# Fitting a Minibinder to a Bacterial Helix Bundle

How can one small protein suit a surface that is both greasy and charged? The target, a bacterial four helix bundle protein, presents helices on which aromatic and nonpolar side chains lie among arginines, lysines and glutamates. A partner must cover the former without stranding the latter away from water or an opposite charge.

Target sequence: MKGFRGLKVWQEGKELAVEIYKITQKGAFYRDFSLKDQIRRSGVSFPSNIAEGDERETNREAVRFFYMAKGSLAELQTQLEIAFEIGYIDEATFRQLDEKCASLGKKLGSLIKYRSKGNGRKERGNG

The starting binder, an 81-residue minibinder that meets the target through helices 3 and 4: MLPPSRLRALQRRVRARVRREGGDARALRAVDRLFRRLARGEPPALAYAAVARSEENGEPLDPQTKDWILDAAQEVDELLQ

Co-folded model of the target and the binder:
Amino acid sequence: MKGFRGLKVWQEGKELAVEIYKITQKGAFYRDFSLKDQIRRSGVSFPSNIAEGDERETNREAVRFFYMAKGSLAELQTQLEIAFEIGYIDEATFRQLDEKCASLGKKLGSLIKYRSKGNGRKERGNG
Amino acid sequence: MLPPSRLRALQRRVRARVRREGGDARALRAVDRLFRRLARGEPPALAYAAVARSEENGEPLDPQTKDWILDAAQEVDELLQ
């Protein structure tokens, strides 16, 4: 795959956003428009910021977007824990999604470190 | 969580850098907002995102200010690992 679609962290982040839509489509979660909208926004923002960062010409610009994605992931994790504690999702669903968020956080952290050292965009970061 | 004295020392260093590089009072306030969030224990990426999205007098932060607070948030992230 070419561009950001070839990044595993983007692919898995997009899949996570789809899962967020599925779990918010039913029951009490669906009827809580405020939390539903917030968690969907956080879920979509994560892969969106990764895609935008990967399209930037300089490493500094890319890292800025990747760090925004890291913030969106923290928001998503918070919202998932709230959803679990108020009974909108069961413990198995929460643990599975929380573990996926932790895994994505590690992958994104590695990407941020790689790009912060000037790797991968050095030739283009000069333009 | 970093000790409060270490966060204050880092904040002073970041503020000095901002002034050396031509930042104004608006940039310094953004740094101070970041460090208030960090002092409360917010994860650095969440603190960064909150400040980077914020507006002052209806104006978004300029890119250079976002870079200063990004660098500061990343440094705290590194120290926490």
């Amino acid at each position: 795959m070419k561009g950001f679609r070839g990044l595993k962290v983007w692919q898995e982040g997009k899949e996570l956003a789809v899962e967020i839509y599925k779990i918010t489509q039913k029951g009490a979660f669906y009827r809580d428009f405020s939390l539903k909208d917030q968690i969907r926004r956080s879920g979509v923002s994560f892969p969106s910021n990764i895609a935008e960062g990967d399209e930037r010409e300089t490493n500094r610009e890319a890292v800025r977007f990747f760090y925004m994605a890291k913030g969106s992931l923290a928001e998503l994790q918070t919202q998932l824990e709230i959803a679990f504690e108020i009974g909108y999702i069961d413990e198995a669903t929460f643990r599975q999604l929380d573990e996926k968020c932790a895994s994505l956080g590690k992958k994104l952290g590695s990407l941020i470190k790689y790009r912060s050292k000037g790797n991968g965009r050095k030739e283009r970061g000069n333009g | 969580m970093l000790p409060p004295s270490r966060l204050r020392a880092l904040q002073r260093r970041v503020r000095a850098r901002v002034r050396r590089e031509g930042g104004d009072a608006r940039a310094l306030r953004a740094v101070d907002r970041l460090f208030r969030r960090l002092a409360r224990g917010e994860p650095p990426a969440l603190a960064y995102a909150a400040v980077a999205r914020s507006e002052e007098n209806g104006e978004p932060l300029d890119p250079q200010t976002k870079d200063w607070i990004l660098d500061a948030a990343q440094e705290v992230d590194e120290l926490l690992q």

Nothing here is measured: every structure and outcome comes from a predictive model. Each candidate is compared with the baseline, the best design so far.

## Candidate 1

Q: The binder's Ala49 rests on the target's Met68, and its Gln74 on the target's Tyr67. Does methionine in place of each leave binding intact?

A: Yes, and predicted binding improves, so both mutations enter the baseline. Met49 reaches the target's Met68, Gly71 and Glu75, while Met74 covers its Val63 and Tyr67. Broader nonpolar contact probably helps, though neither mutation can take sole credit.

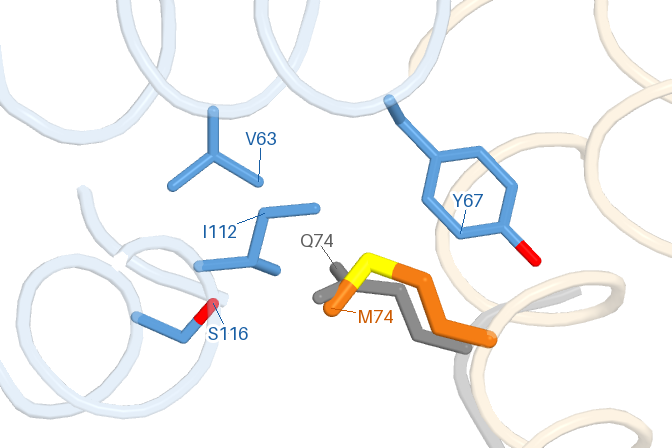
Methionine in place of Gln74 near the target's Val63 and Tyr67, with the old side chain gray, the new one orange and target residues blue. Each close-up shows one of several predicted models, with close polar atoms joined by dashes; only those that persist from model to model count as bonds in the text.

## Candidate 2

Q: Imagine alanine in place of the binder's Ser5, which has no steady target contact, and glutamate in place of Asp77, which hydrogen-bonds to the target's Tyr67 and pairs with its Lys70. How would affinity compare?

A: Predicted affinity is higher, and both mutations stay. Glu77 keeps both interactions and also packs against that tyrosine, perhaps thanks to its extra methylene. Ala5 makes no lasting contact, while the binder's Arg53 regains a salt bridge to the target's Glu75.

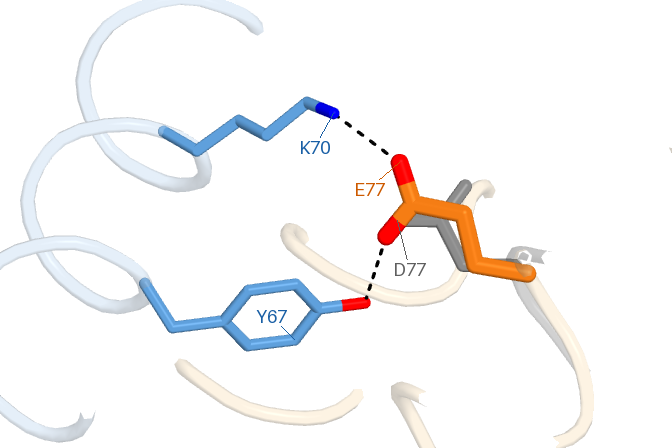
Glutamate in place of Asp77 beside the target's Tyr67 and Lys70.

## Candidate 3

Q: The binder's Ala73 lies against the target's Tyr67. What happens to binding with leucine in its place?

A: It is predicted to fall sharply, and the baseline stands. The model cannot place this binder with confidence, suggesting that leucine is too bulky for such a close approach to the ring.

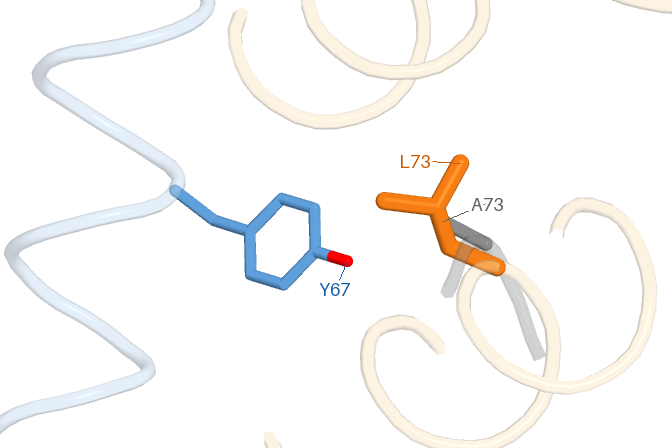
Leucine in place of Ala73 beside the target's Tyr67.

## Candidate 4

Q: The binder's Met49 spans the target's Met68, Gly71, Ser72 and Glu75, and its Lys66 leans on the target's Arg64. Would you expect a tighter hold with alanine in place of Met49 and phenylalanine in place of Lys66?

A: No, predicted binding is worse, so neither is kept. Ala49 only grazes the target's Met68 and Gly71, and Phe66 hardly reaches its Arg64. Either loss of packing could be responsible.

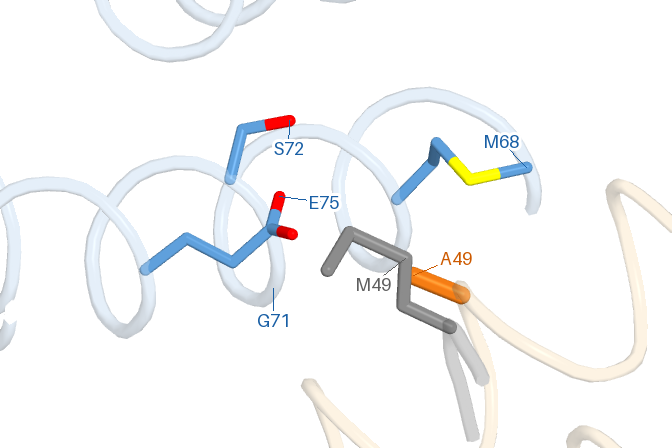
Alanine in place of Met49 near the target's Met68, Gly71, Ser72 and Glu75.

## Candidate 5

Q: This binder has aspartate in place of Pro44, histidine in place of Met49, asparagine in place of Arg53 and tyrosine in place of Asp71. The originals respectively brush the target's Tyr67, cover its Met68 patch, and form salt bridges with its Glu75 and Arg60. Is binding worse or better?

A: Far worse in the prediction, with no reliable bound arrangement, and the baseline holds. Removing two charge pairs along with the methionine's packing plausibly costs too much.

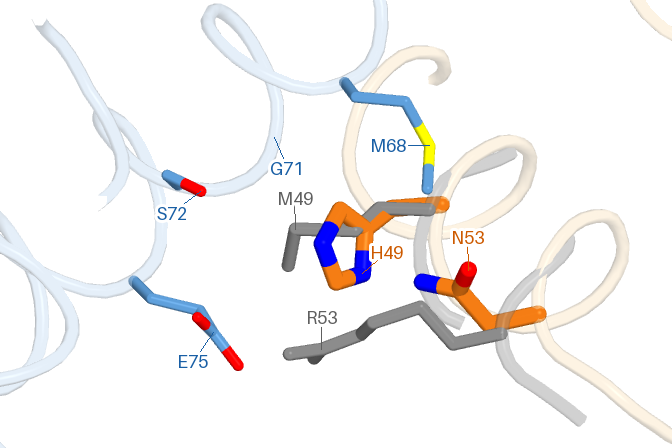
Histidine in place of Met49 and asparagine in place of Arg53 near the target's Met68 and Glu75.

## Candidate 6

Q: The binder's Trp68 has no steady target contact, while its Leu70 sits on the target's Arg64 and Tyr67. Do tyrosine in place of Trp68 and isoleucine in place of Leu70 leave binding intact?

A: No, they severely impair predicted binding and are dropped. Ile70 touches the same residues, and Tyr68 stays clear. The binder's Asp67 shifts its packing from the target's Arg60 to Arg64, and the binder's Arg53 leaves the target's Met68. These modest shifts do not explain so large a loss.

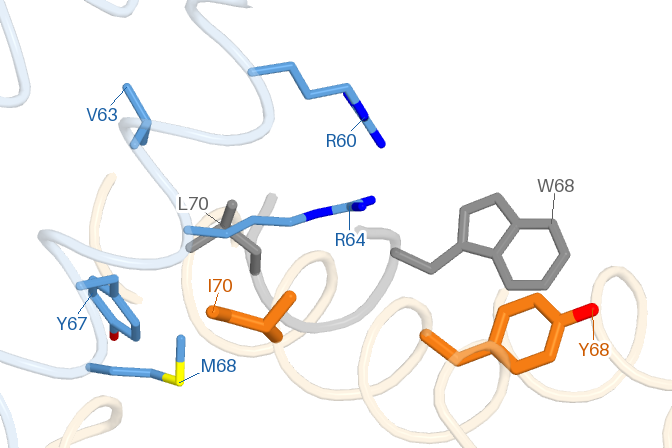
Isoleucine in place of Leu70 and tyrosine in place of Trp68, with the target's Arg60, Arg64 and Tyr67.

## Candidate 7

Q: Picture arginine in place of the binder's Glu55, a loop residue without lasting target contact. How would affinity compare?

A: Predicted affinity is comparable, and the baseline remains. Arg55 also stays off the target, which probably explains why reversing the charge matters little.

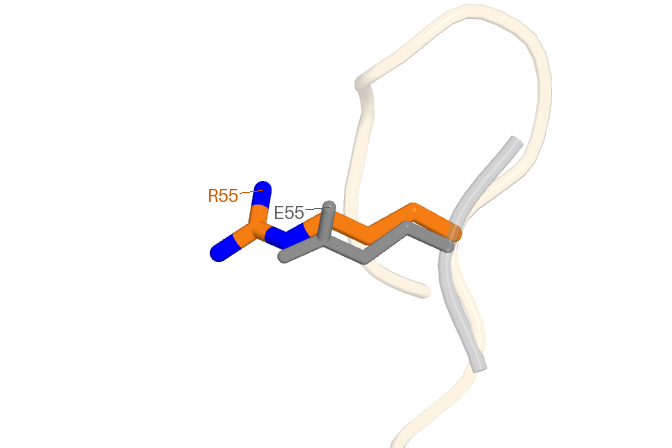
Arginine in place of Glu55, with no target residue near enough to draw.

## Candidate 8

Q: The binder's Met49 covers the target's Met68 patch, and its Leu70 meets the target's Arg64 and Tyr67. What happens with glutamine in place of Met49 and phenylalanine in place of Leu70?

A: Binding likely drops steeply, so both are discarded. No trustworthy complex emerges. Glutamine offers similar length with more polarity, and phenylalanine may crowd the site; either could be at fault.

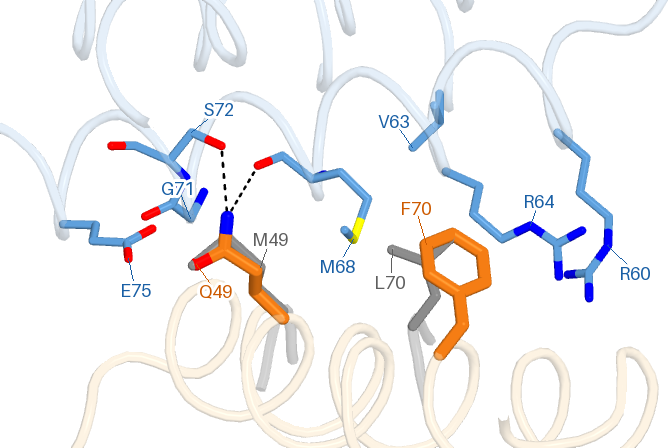
Glutamine in place of Met49 and phenylalanine in place of Leu70 near the target's Arg64 and Met68.

## Candidate 9

Q: Take isoleucine in place of the binder's Leu10, proline in place of Asp62, glutamate in place of Pro63 and tyrosine in place of Lys66. The first two originals lack steady target contact, Pro63 skims the target's Arg64, and Lys66 packs against it. In your view, does this binder stick better?

A: Yes, modelled binding improves, and all four join the baseline. Glu63 forms a salt bridge with the target's Arg64, despite lying near its like-charged Glu61. Tyr66 packs on that arginine without lysine's positive charge. Better charge matching is a plausible reason, although Ile10 and Pro62 could contribute from outside the interface.

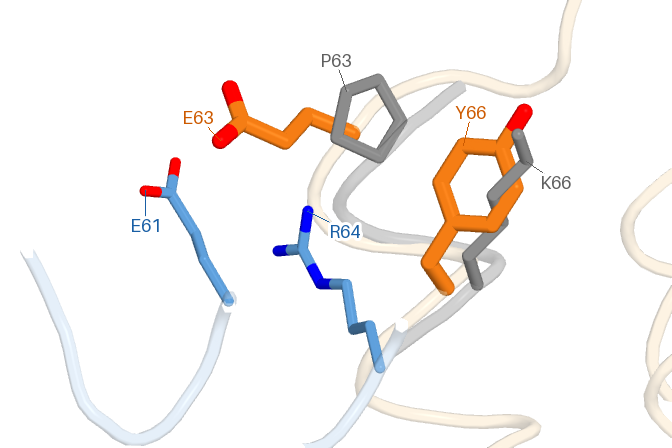
Glutamate in place of Pro63 and tyrosine in place of Lys66 near the target's Glu61 and Arg64.

## Candidate 10

Q: The binder's Ala45 touches the target's Tyr67 and Lys70, and its Tyr48 touches the target's Tyr67 and Met68. Is binding worse or better with glycine in place of Ala45 and aspartate in place of Tyr48?

A: Much worse by prediction, and the baseline is unchanged. The binder finds no convincing position. Glycine may loosen helix 3, while aspartate substitutes a charge for a ring against largely nonpolar neighbours.

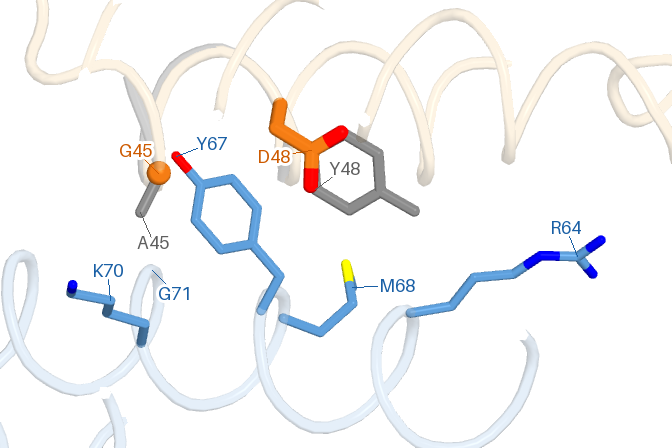
Glycine in place of Ala45 and aspartate in place of Tyr48, laid onto the baseline's pose near the target's Tyr67, Met68 and Lys70.

## Candidate 11

Q: Here the binder has phenylalanine in place of Ala45, valine in place of Ala52, glutamine in place of Glu63 and leucine in place of Glu77. Ala45 and Glu77 both contact the target's Tyr67 and Lys70, Ala52 grazes its Met68, and Glu63 pairs with its Arg64. Does binding survive intact?

A: No, it is predicted to suffer greatly, and none is adopted. The modelled placement becomes unreliable, possibly because two salt bridges disappear while larger side chains crowd the alanine sites.

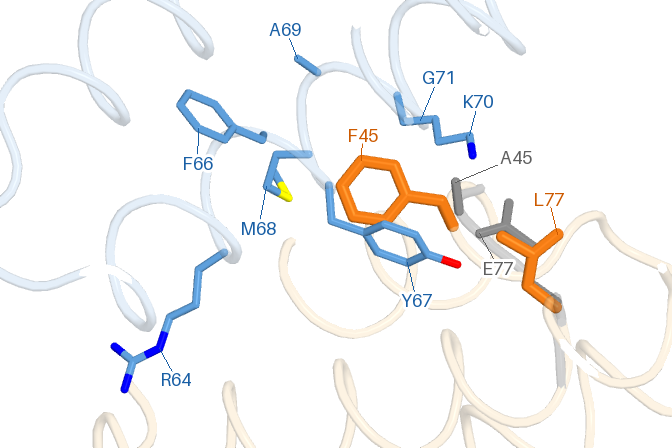
Phenylalanine in place of Ala45 and leucine in place of Glu77, overlaid on the baseline's pose near the target's Tyr67 and Lys70.

## Candidate 12

Q: Imagine glutamine in place of the binder's Arg53, proline in place of Met74, aspartate in place of Glu77 and glutamine in place of Glu78. Arg53 rests on the target's Met68, Met74 on its Val63 and Tyr67, and Glu77 engages its Tyr67 and Lys70; Glu78 has no steady partner. How would affinity compare?

A: Predicted affinity is far lower, with no credible docking, so the baseline stays. Proline is a natural suspect because it interrupts helical hydrogen bonding, but the other mutations may share the blame.

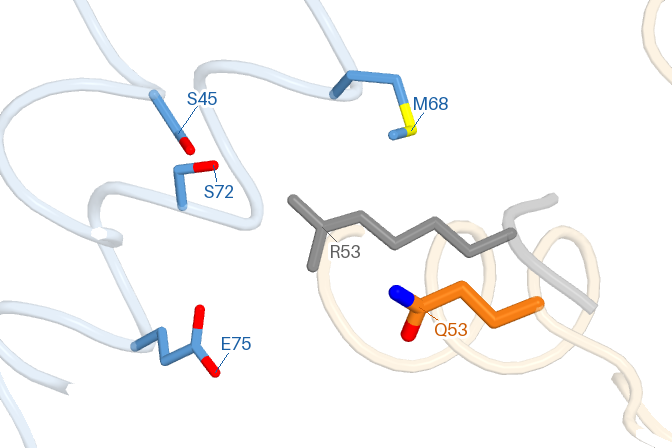
Glutamine in place of Arg53, superimposed on the baseline's pose near the target's Met68, Ser72 and Glu75.

## Candidate 13

Q: The binder's Glu56 sits in a loop, without steady target contact. What happens to binding with aspartate in its place?

A: It likely stays put, and the mutation is not retained. Asp56 keeps the charge and likewise remains off the interface.

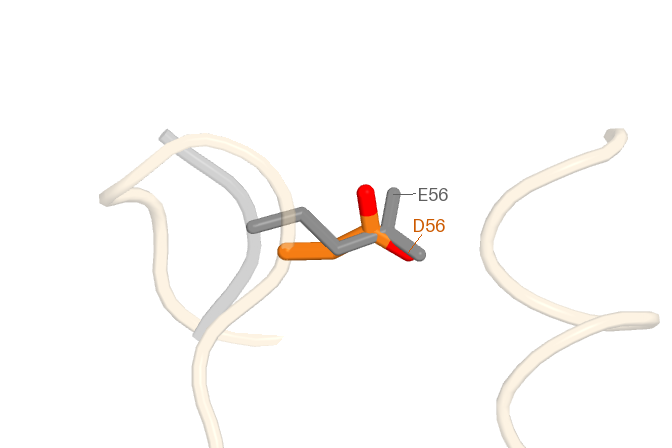
Aspartate in place of Glu56, with no target residue within drawing range.

## Candidate 14

Q: The binder's Ala50, in helix 3, makes no lasting contact with the target. Would you say leucine in its place makes the binder stick better?

A: Yes, predicted binding improves, and Leu50 enters the baseline. It gains no steady target contact, so the contacts offer no explanation. It might steady the helix carrying its neighbour Met49.

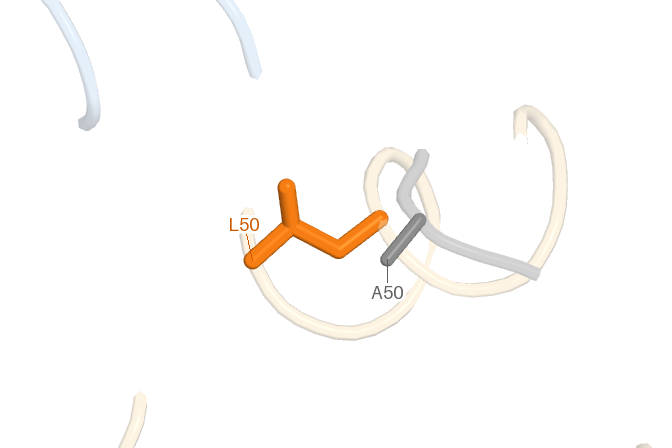
Leucine in place of Ala50, with no target residue close enough to show.

## Candidate 15

Q: The binder's Met74 covers the target's Val63 and Tyr67, while its Glu78 has no regular contact. Is binding worse or better with proline in place of each?

A: Far worse in the model, which yields no dependable complex, and both are rejected. Two prolines probably distort helix 4, besides removing the methionine's packing.

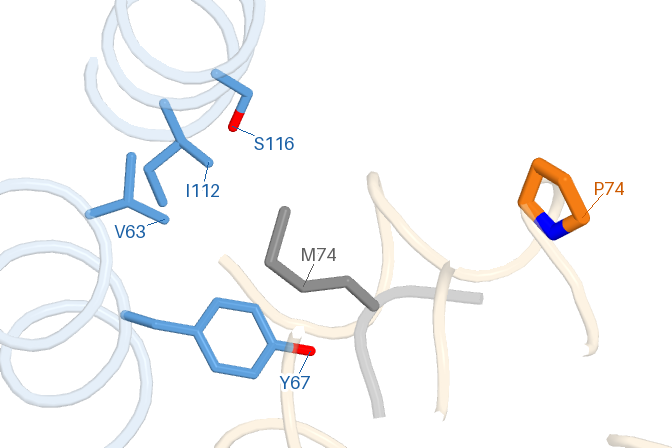
Proline in place of Met74, set on the baseline's pose near the target's Val63 and Tyr67.

## Candidate 16

Q: Consider lysine in place of the binder's Tyr48, aspartate in place of Glu63, lysine in place of Ala73 and phenylalanine in place of Met74. Glu63 pairs with the target's Arg64; the other three surround its Tyr67, with Ala73 also making a backbone hydrogen bond. Is binding left intact?

A: No, predicted binding is heavily impaired, and the baseline stands. The binder's placement is uncertain. Lysine at 73 may crowd the tyrosine as leucine seemed to, and both lysines add positive charge to a face meeting basic residues.

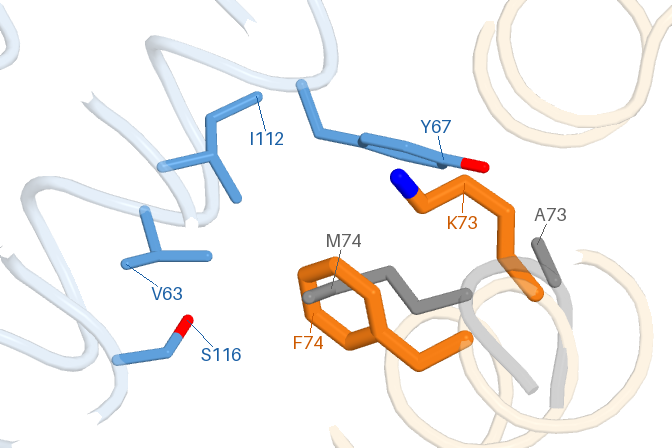
Phenylalanine in place of Met74 and lysine in place of Ala73, placed on the baseline's pose near the target's Val63 and Tyr67.

## What the target asks of a binder

Candidate 14 is the best overall, with a confidently modelled interface and far better predicted binding than the start. It carries Ala5, Ile10, Met49, Leu50, Pro62, Glu63, Tyr66, Met74 and Glu77.

Final sequence: MLPPARLRAIQRRVRARVRREGGDARALRAVDRLFRRLARGEPPALAYMLVARSEENGEPLPEQTYDWILDAAMEVEELLQ

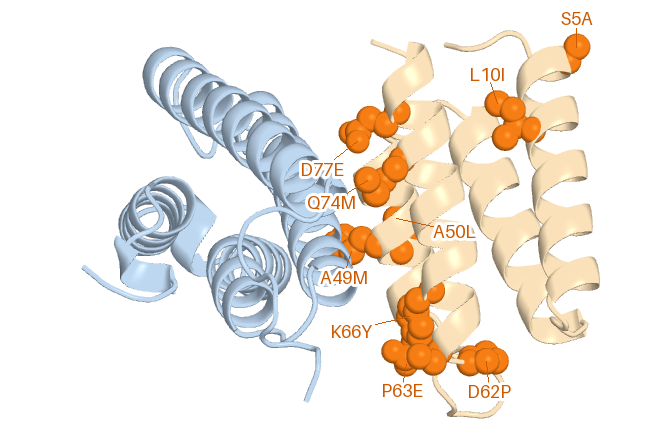
The final complex, with the target pale blue, the binder pale orange and side chains that differ from the start as orange spheres.

The predictions favor enclosing the target's Tyr67 with small alanines at binder positions 45 and 73 and with the larger Tyr48, Leu70 and Met74. Long, flexible methionine at binder position 49 suits the target's Met68, Gly71 and Ser72, with the binder's Leu46 packing nearby.

Around that core, they favor complementary charges. The binder's Glu63, Asp67 and Asp71 meet the target's Arg60 and Arg64, with binder Tyr66 alongside. The binder's Glu77 pairs with the target's Lys70, and its Arg53 with the target's Glu75.

The clearest thing to avoid is bulk at binder position 73. Less certainly, because the mutations come in groups, the predictions disfavor prolines late in helix 4, lost salt bridges, charges at 48, shorter or more polar residues at 49, and reshaping Ala45 or Leu70.